# A nanobody against an EthD domain-containing protein

A leucine in one of the target's loops is the most distinctive residue of this site, with the nanobody's framework, CDR2 and CDR3 all gathered around it. The target is an EthD domain-containing protein from Actinomycetota, possibly a single domain of a longer chain. Every structure and binding effect described here is computed rather than measured.

Target sequence: MPKGVMVIQTSPSDPSREDEFNEWYSNTHLPEVCEVPGIVAARRYRVLDDTDPARHSYLAIYELEADDLTATLKELRARTASGQIGLSDTLRLDPPPSIAIYELLE

Starting nanobody (VHH): QVQLVESGGGLVQAGGSLRLACIASGRTSGIAIYAWFRQAPGKEREFVAAILVVQNIAYYGESVKGRFTISRDNAKNTVYLQMNRLKPEDTAVYFCAADEEGDVYGAARGELDFWGQGTQVTVSS

Modelled complex:
């Protein structure tokens, strides 16, 4: 079974709402994303050396185990569109979050 | 198939306000996100605002945050952009866009399937 990671970099929409962003992301968003079949675990990280204002402040790494890793993203988007996975206005879209998927090397 | 028609553009003096409307028609029930973009002559298209349909959550570009408000009237299939404290730098053609997938990240980059023809906003000093 293919294994991989989904790497998402995000920032709060406003520095004054950073605590609200982190509370939502960790306690609501992360669990909802991990309910998607094929997303089996997640961890969050804060940028350690924030000397580049273009760099996002936070990183989420989701562990993937699925027969079709790109189908996992499709299901994630569908649940977001339906509202099953909630989003927050504390999420910054300008610049947009980054997303990348990597397959585990054997 | 979805059609989007913008209206409400025009000439306004700096410090003034305008309200743009985008009327959606066709198979609108599948739309997950609406957005506004703008493009000034000789410049790249710029993200202005987006709204998630189901969650009713709004997002804004950094240059308009605090001055512009996106909202939606579900009964009228209409999305609005309220633009306050307008500046000459806001002069552009404003485009409404929509997409059926809930990819807010792609939407902010302008990766949306449906686009209107645009409405001109001119802010004089």
């Amino acid at each position: 079974m293919p294994k991989g990671v989904m790497v998402i970099q995000t920032s709060p929409s406003d520095p004054s709402r950073e605590d609200e962003f982190n509370e939502w992301y960790s306690n609501t968003h992360l669990p909802e994303v991990c309910e998607v079949p094929g997303i089996v675990a997640a961890r969050r990280y804060r940028v350690l050396d924030d000397t580049d204002p273009a760099r996002h402040s936070y990183l989420a790494i989701y562990e993937l185990e699925a027969d079709d890793l790109t189908a996992t993203l499709k299901e994630l988007r569908a649940r977001t569109a339906s509202g099953q996975i909630g989003l927050s206005d504390t999420l910054r879209l300008d610049p947009p979050p980054s997303i990348a998927i990597y397959e585990l090397l054997e | 198939q979805v059609q989007l028609v913008e209206s409400g553009g025009g000439l306004v003096q700096a410090g003034g306000s305008l309200r743009l409307a985008c009327i959606a028609s066709g198979r609108t029930s599948g739309i997950a996100i609406y957005a506004w973009f703008r493009q000034a002559p000789g410049k790249e298209r710029e993200f202005v605002a987006a709204i998630l349909v189901v969650q009713n959550i709004a997002y804004y570009g950094e240059s308009v945050k605090g001055r512009f408000t996106i909202s939606r009237d579900n009964a009228k299939n209409t999305v609005y952009l309220q633009m306050n404290r307008l500046k000459p730098e806001d002069t552009a053609v404003y485009f409404c866009a929509a997409d059926e997938e809930g990819d807010v990240y792609g939407a902010a980059r302008g990766e949306l399937d449906f686009w209107g023809q645009g409405t001109q906003v001119t802010v004089s000093s």

Numbering runs sequentially along each chain and follows no antibody scheme. The leucine is target L93, and the site extends from its loop to a helix carrying R77, T80 and A81. Each mutant is compared with the parent sequence, meaning the best design up to that point. All edits are in the binder.

## CDR2 along the target loop

The first edit, A58K, replaces a CDR2 alanine that only grazes target D89. The mutant is predicted to bind more tightly and becomes the parent sequence. The lysine is just as marginal a contact. A positive charge near the aspartate may help, but no salt bridge appears and the contacts do not explain the gain.

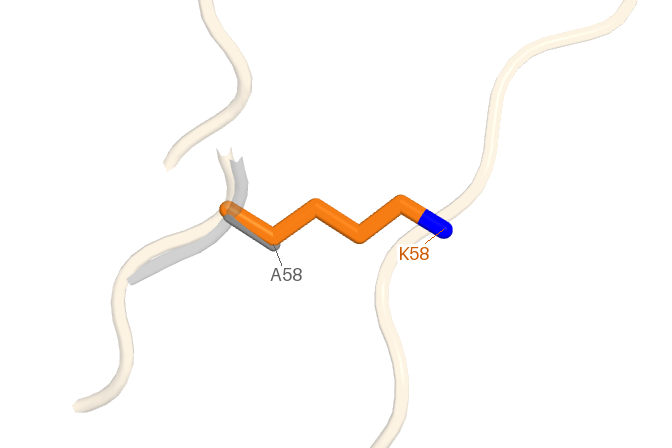
A58K, with no target residue near enough to draw; in the close-ups the old side chain is gray, the new one orange and target residues blue. These views use one predicted model apiece and draw its polar contacts as dashes; the text goes by what most predictions agree on, which may be fewer bonds.

In Y59L+G102A, the tyrosine being replaced hydrogen-bonds to the backbone of target S88 and packs against S88, L91 and L93. The CDR3 glycine lies at the fringe of target R77, T80 and A81. The pair is predicted to impair binding severely, and no reliable complex emerges. Leucine offers neither the tyrosine's hydroxyl nor its flat ring, although the glycine edit may share the blame.

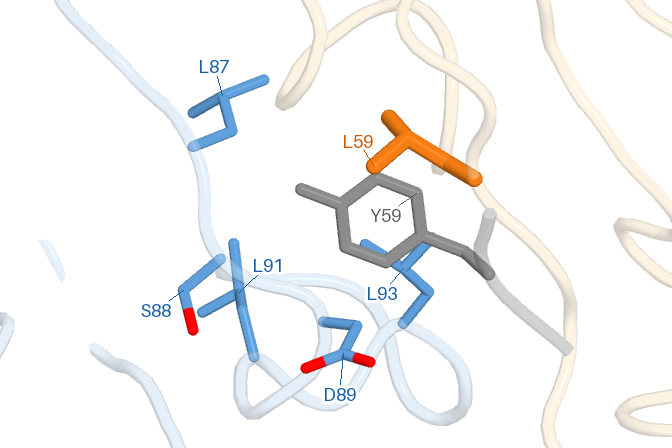
Y59L beside target L87, S88, D89, L91 and L93.

I57S+Y59S changes the same tyrosine along with an isoleucine that rests on target L87, S88 and D89. Predicted binding is far weaker, and the nanobody's position is uncertain. Two serines remove much of the nonpolar surface that covers this loop, a plausible cause that cannot be assigned to either edit.

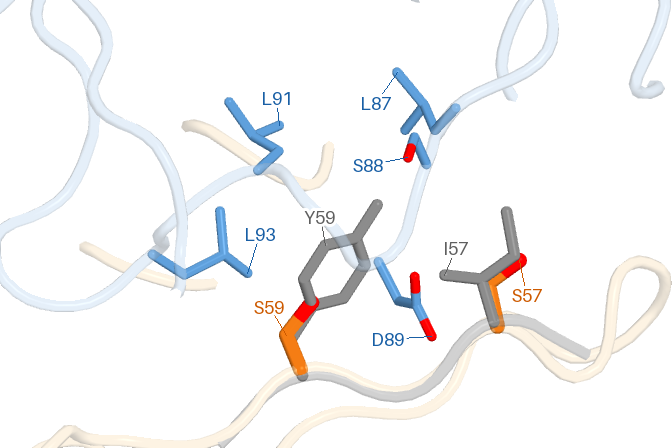
I57S+Y59S laid onto the earlier design's pose, near target L87, S88, D89, L91 and L93.

Y59V+Y105Q pairs position 59 with a CDR3 tyrosine that contacts target I8, L91 and P97. This mutant is predicted to bind much more weakly, with no dependable binding mode. Both rings lie against L91 in the parent sequence, so replacing them together probably leaves that hydrophobic region poorly covered.

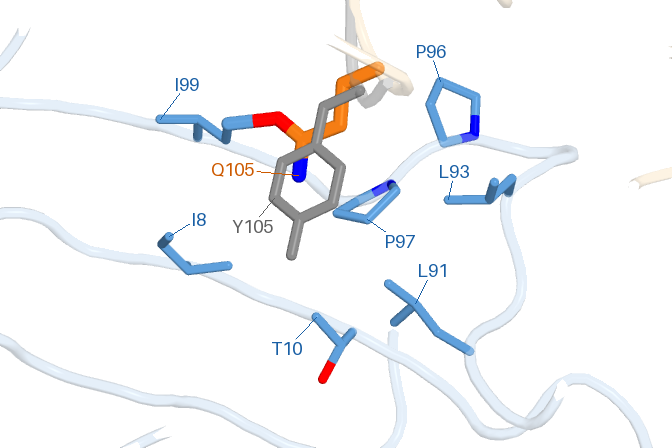
Y105Q among target I8, L91, L93, P96, P97 and I99.

Y59G+E101N removes the side chain at 59 and replaces a glutamate that forms a salt bridge with target R77. The edits are predicted to impair binding greatly. G59 scarcely reaches L93, and N101 holds no stable contact. The rest of the interface shifts: binder Y105 trades target L91 for I99, and binder Q55 loses a hydrogen bond to the L87 backbone. Lost packing and lost charge pairing could both contribute.

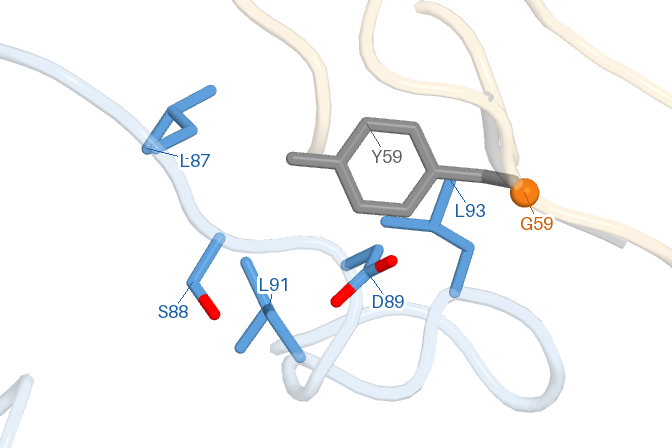
Y59G with target L87, S88, D89, L91 and L93.

## The helix and the start of the loop

G102T adds a branched side chain to the glycine that skirts target R77, T80 and A81. It is predicted to impair binding. The threonine does pack against T80 and A81, but binder Q55 loses its bond to the backbone of target L87. A side chain here may push the binder slightly off the helix, costing more than the new contact returns.

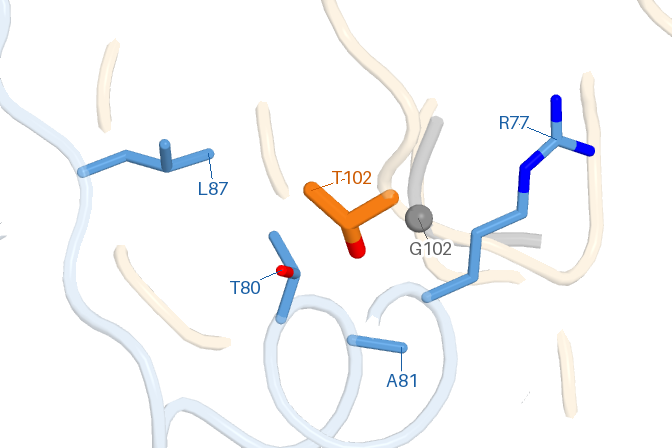
G102T next to target R77, T80, A81 and L87.

L52F+G102N combines an edit at that glycine with a larger residue in place of the CDR2 leucine, which sits against target L87. Much weaker binding is predicted, and no trustworthy pose is found. Both edits add bulk near L87 and the helix, so crowding is a reasonable guess, though their effects cannot be separated.

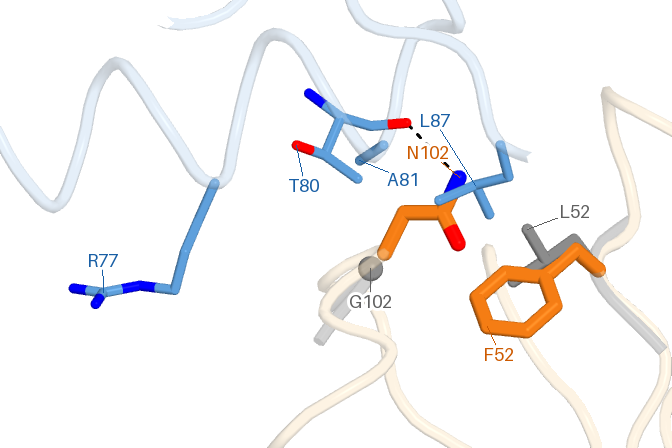
L52F+G102N near target R77, T80, A81 and L87.

Q55Y replaces a CDR2 glutamine that hydrogen-bonds to the backbones of target T80 and L87 and lies against G83. This single edit is predicted to impair binding sharply, leaving the complex without a well-defined arrangement. A slim, flexible amide can both donate and accept hydrogen bonds to exposed backbone. A rigid tyrosine ring probably cannot reproduce that geometry.

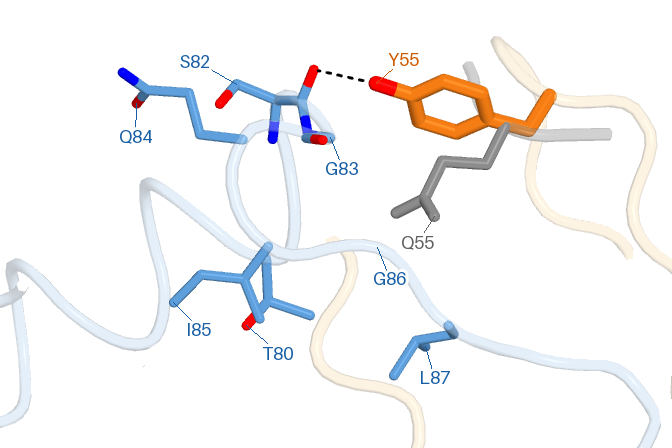
Q55Y facing target T80 and the stretch from S82 to L87.

G102Q places a longer polar side chain where the glycine brushes the target helix. The mutant is predicted to bind more weakly. Q102 bonds to the T80 backbone and packs on A81, while binder Q55 loses both its G83 contact and its L87 hydrogen bond. Threonine and glutamine thus disturb the same neighbor, which suggests that the space at 102 is best left empty.

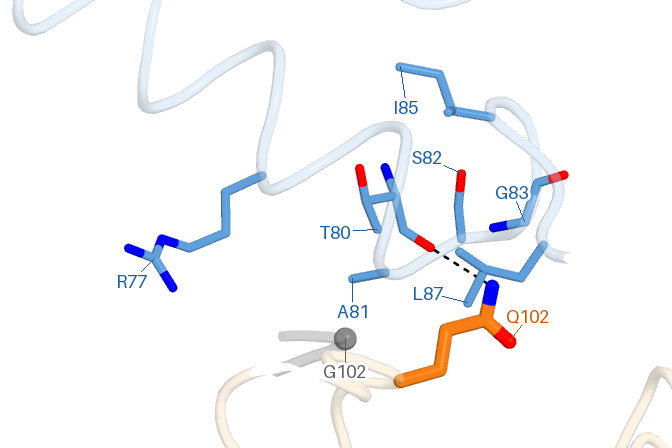
G102Q with target R77, T80, A81, G83 and L87.

## The CDR2 face over L87 to L93

I57V trims a methyl group from the isoleucine lying on target L87, S88 and D89. It is predicted to improve binding substantially, and this mutant, which retains K58, is the new parent sequence. Valine touches only D89. Elsewhere, binder Q55 gains a hydrogen bond to the backbone of target I85, and binder A32 regains the contact with A81 that it had in the starting design. The shorter side chain appears to let neighboring residues settle more closely.

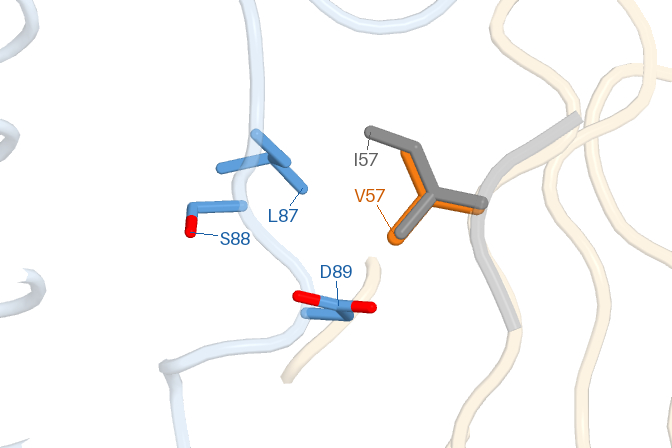
I57V against target L87, S88 and D89.

Y59S, now on its own, replaces the tyrosine that bonds to the target S88 backbone and covers L91 and L93. Binding is predicted to be far weaker, and the nanobody cannot be placed reliably. Serine has a hydroxyl but presumably lacks the reach to use it, and it supplies no ring for the leucines. Losing Y59 could therefore be enough to account for the earlier double mutants at this position, without clearing their other edits.

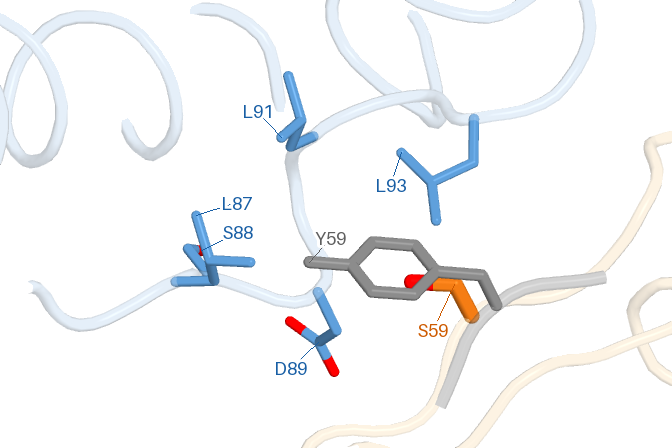
Y59S beside target L87, S88, D89, L91 and L93.

V57L lengthens the valine that contacts target D89 and moves its branch point outward. The edit is predicted to impair binding greatly. Leucine reaches L87 and S88 instead, while binder A32 leaves A81, V54 leaves S82, and Q55 loses its I85 bond. As with isoleucine, the extra bulk seems to prop the binder away from the helix.

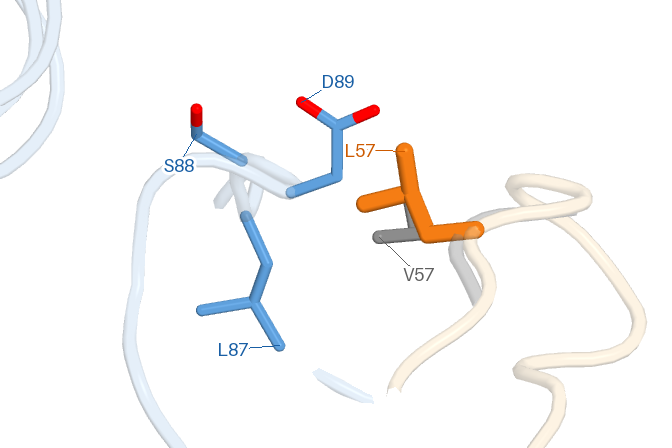
V57L against target L87, S88 and D89.

## CDR1, CDR3 and the edges of the site

A32G removes the CDR1 methyl group that meets target A81. The mutant is predicted to bind much more weakly. Glycine keeps no lasting contact with the target. The effect is large for so small a contact, and added flexibility in CDR1 may contribute.

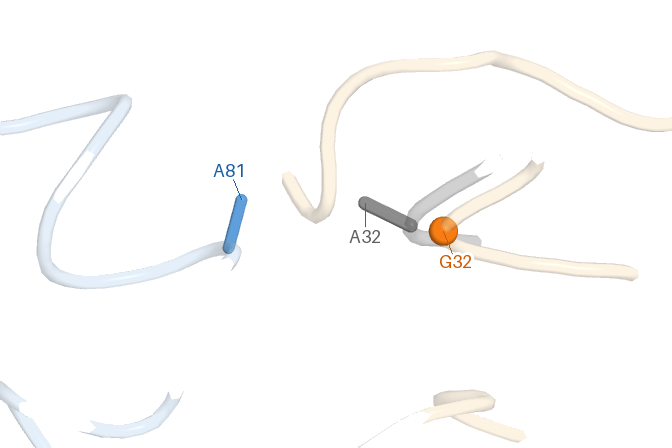
A32G opposite target A81.

R109L replaces a CDR3 arginine that lies along target P96 and hydrogen-bonds to the P97 backbone. A large loss of binding is predicted, with no convincing pose. Leucine might still suit a proline surface, but it is shorter and its side chain cannot donate a hydrogen bond, which likely matters here.

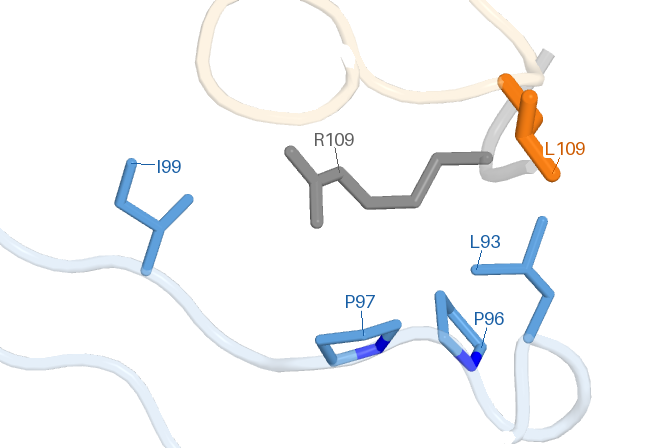
R109L laid onto the earlier design's pose, near target L93, P96, P97 and I99.

D103R reverses the charge of a CDR3 aspartate that packs against target R77 and forms a salt bridge with it. This is predicted to impair binding. The new arginine still touches R77, and binder F47 picks up a contact with D94, but the salt bridge is gone. Exchanging attraction for repulsion is the likely cost.

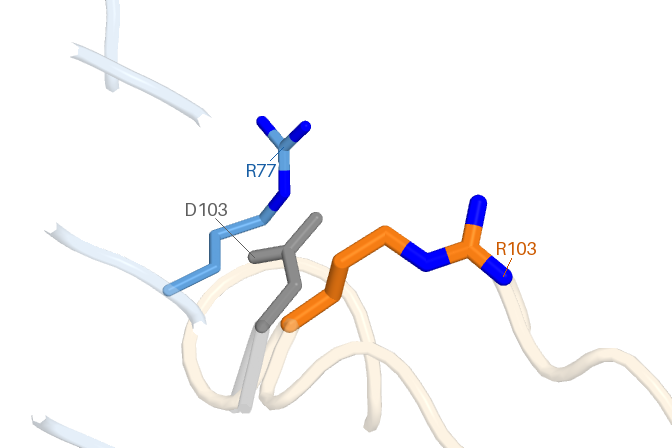
D103R next to target R77.

D103H+A108I changes that aspartate together with an alanine resting on target L93. The mutant is predicted to bind far more weakly and has no settled position on the target. Histidine gives up the negative charge, and isoleucine may overfill the space beside L93. Either could be responsible.

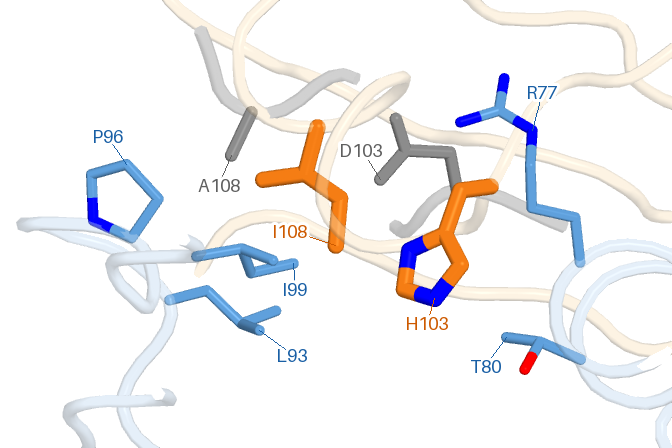
D103H+A108I with target R77, T80, L93, P96 and I99.

G30D+E100D alters a CDR1 glycine and a CDR3 glutamate, neither of which maintains contact with the target. Together the edits are predicted to improve binding, and both pass into the parent sequence. The aspartates also make no persistent contact, so the interface does not explain the gain. Loop shape or overall charge may be involved, and neither edit can be credited alone.

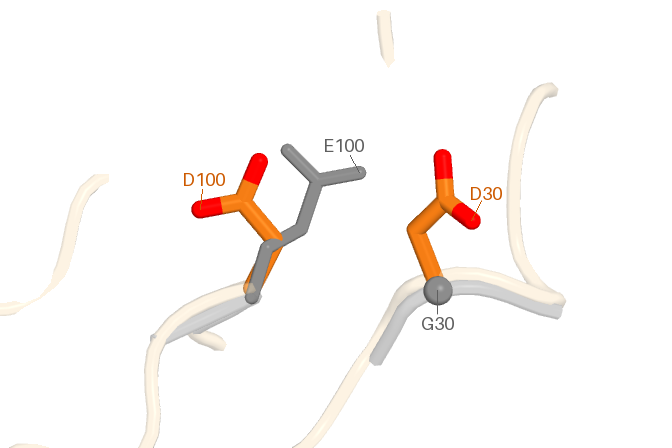
G30D+E100D, with no target residue near enough to draw.

V57I+Y105I restores isoleucine at the valine touching target D89 and replaces the tyrosine that spans I8, L91, L93 and P97. The combination is predicted to impair binding severely. I57 returns to L87 and S88 alongside D89, while I105 reaches only P97 and I99. Binder A32 and V54 lose their helix contacts, and Q55 loses its T80 bond. This resembles the pattern with leucine at 57, though the missing ring may add to the loss.

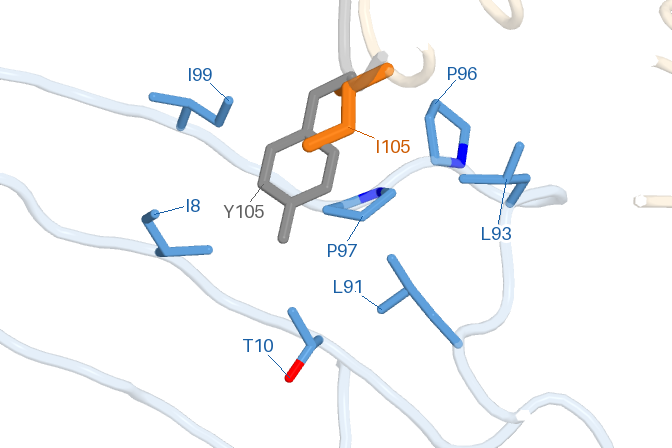
Y105I among target I8, L91, L93, P96, P97 and I99.

## What the target wants from a binder

The best design carries G30D+I57V+A58K+E100D. It is predicted to bind much more tightly than the starting nanobody, and its interface is modelled with confidence.

Final sequence: QVQLVESGGGLVQAGGSLRLACIASGRTSDIAIYAWFRQAPGKEREFVAAILVVQNVKYYGESVKGRFTISRDNAKNTVYLQMNRLKPEDTAVYFCAADDEGDVYGAARGELDFWGQGTQVTVSS

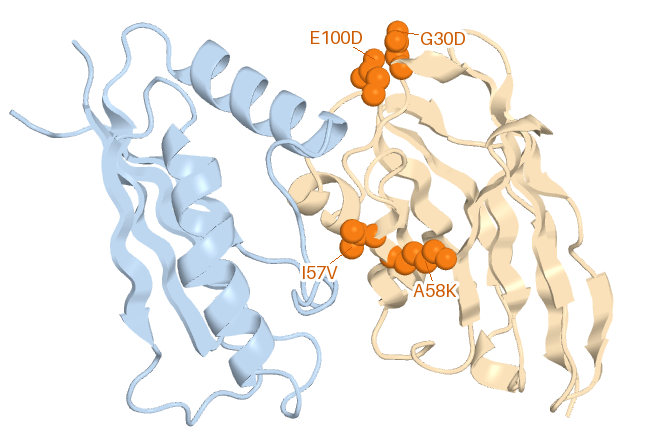
The whole final complex, with the target pale blue, the binder pale orange and side chains that differ from the start as orange spheres.

The predictions favor a hydrophobic cover over target L87, L91 and L93, supplied by binder F47, L52, Y59, V104, Y105 and A108. Y59 has the clearest support, combining an aromatic ring with a hydrogen bond to the S88 backbone. Y105 looks valuable too, but it is changed only alongside other edits.

Exposed target backbone calls for long polar side chains: binder Q55 for T80, I85 and L87, and binder R109 for P97. Target R77 favors acidic partners, here E101 and D103. The framework adds a salt bridge from E62 to target R92 and a bond from K65 to the S13 backbone, both untested.

Where the fit is close, the predictions favor small residues: valine at 57, alanine at 32, and glycine at 102, whose backbone bonds to that of target R77 in the final model. They disfavor extra bulk at 57 or 102, a tyrosine at 55, a positive charge at 103, and stripping back the side chains at 32, 59 or 109. A new contact is worth little if it displaces those around it.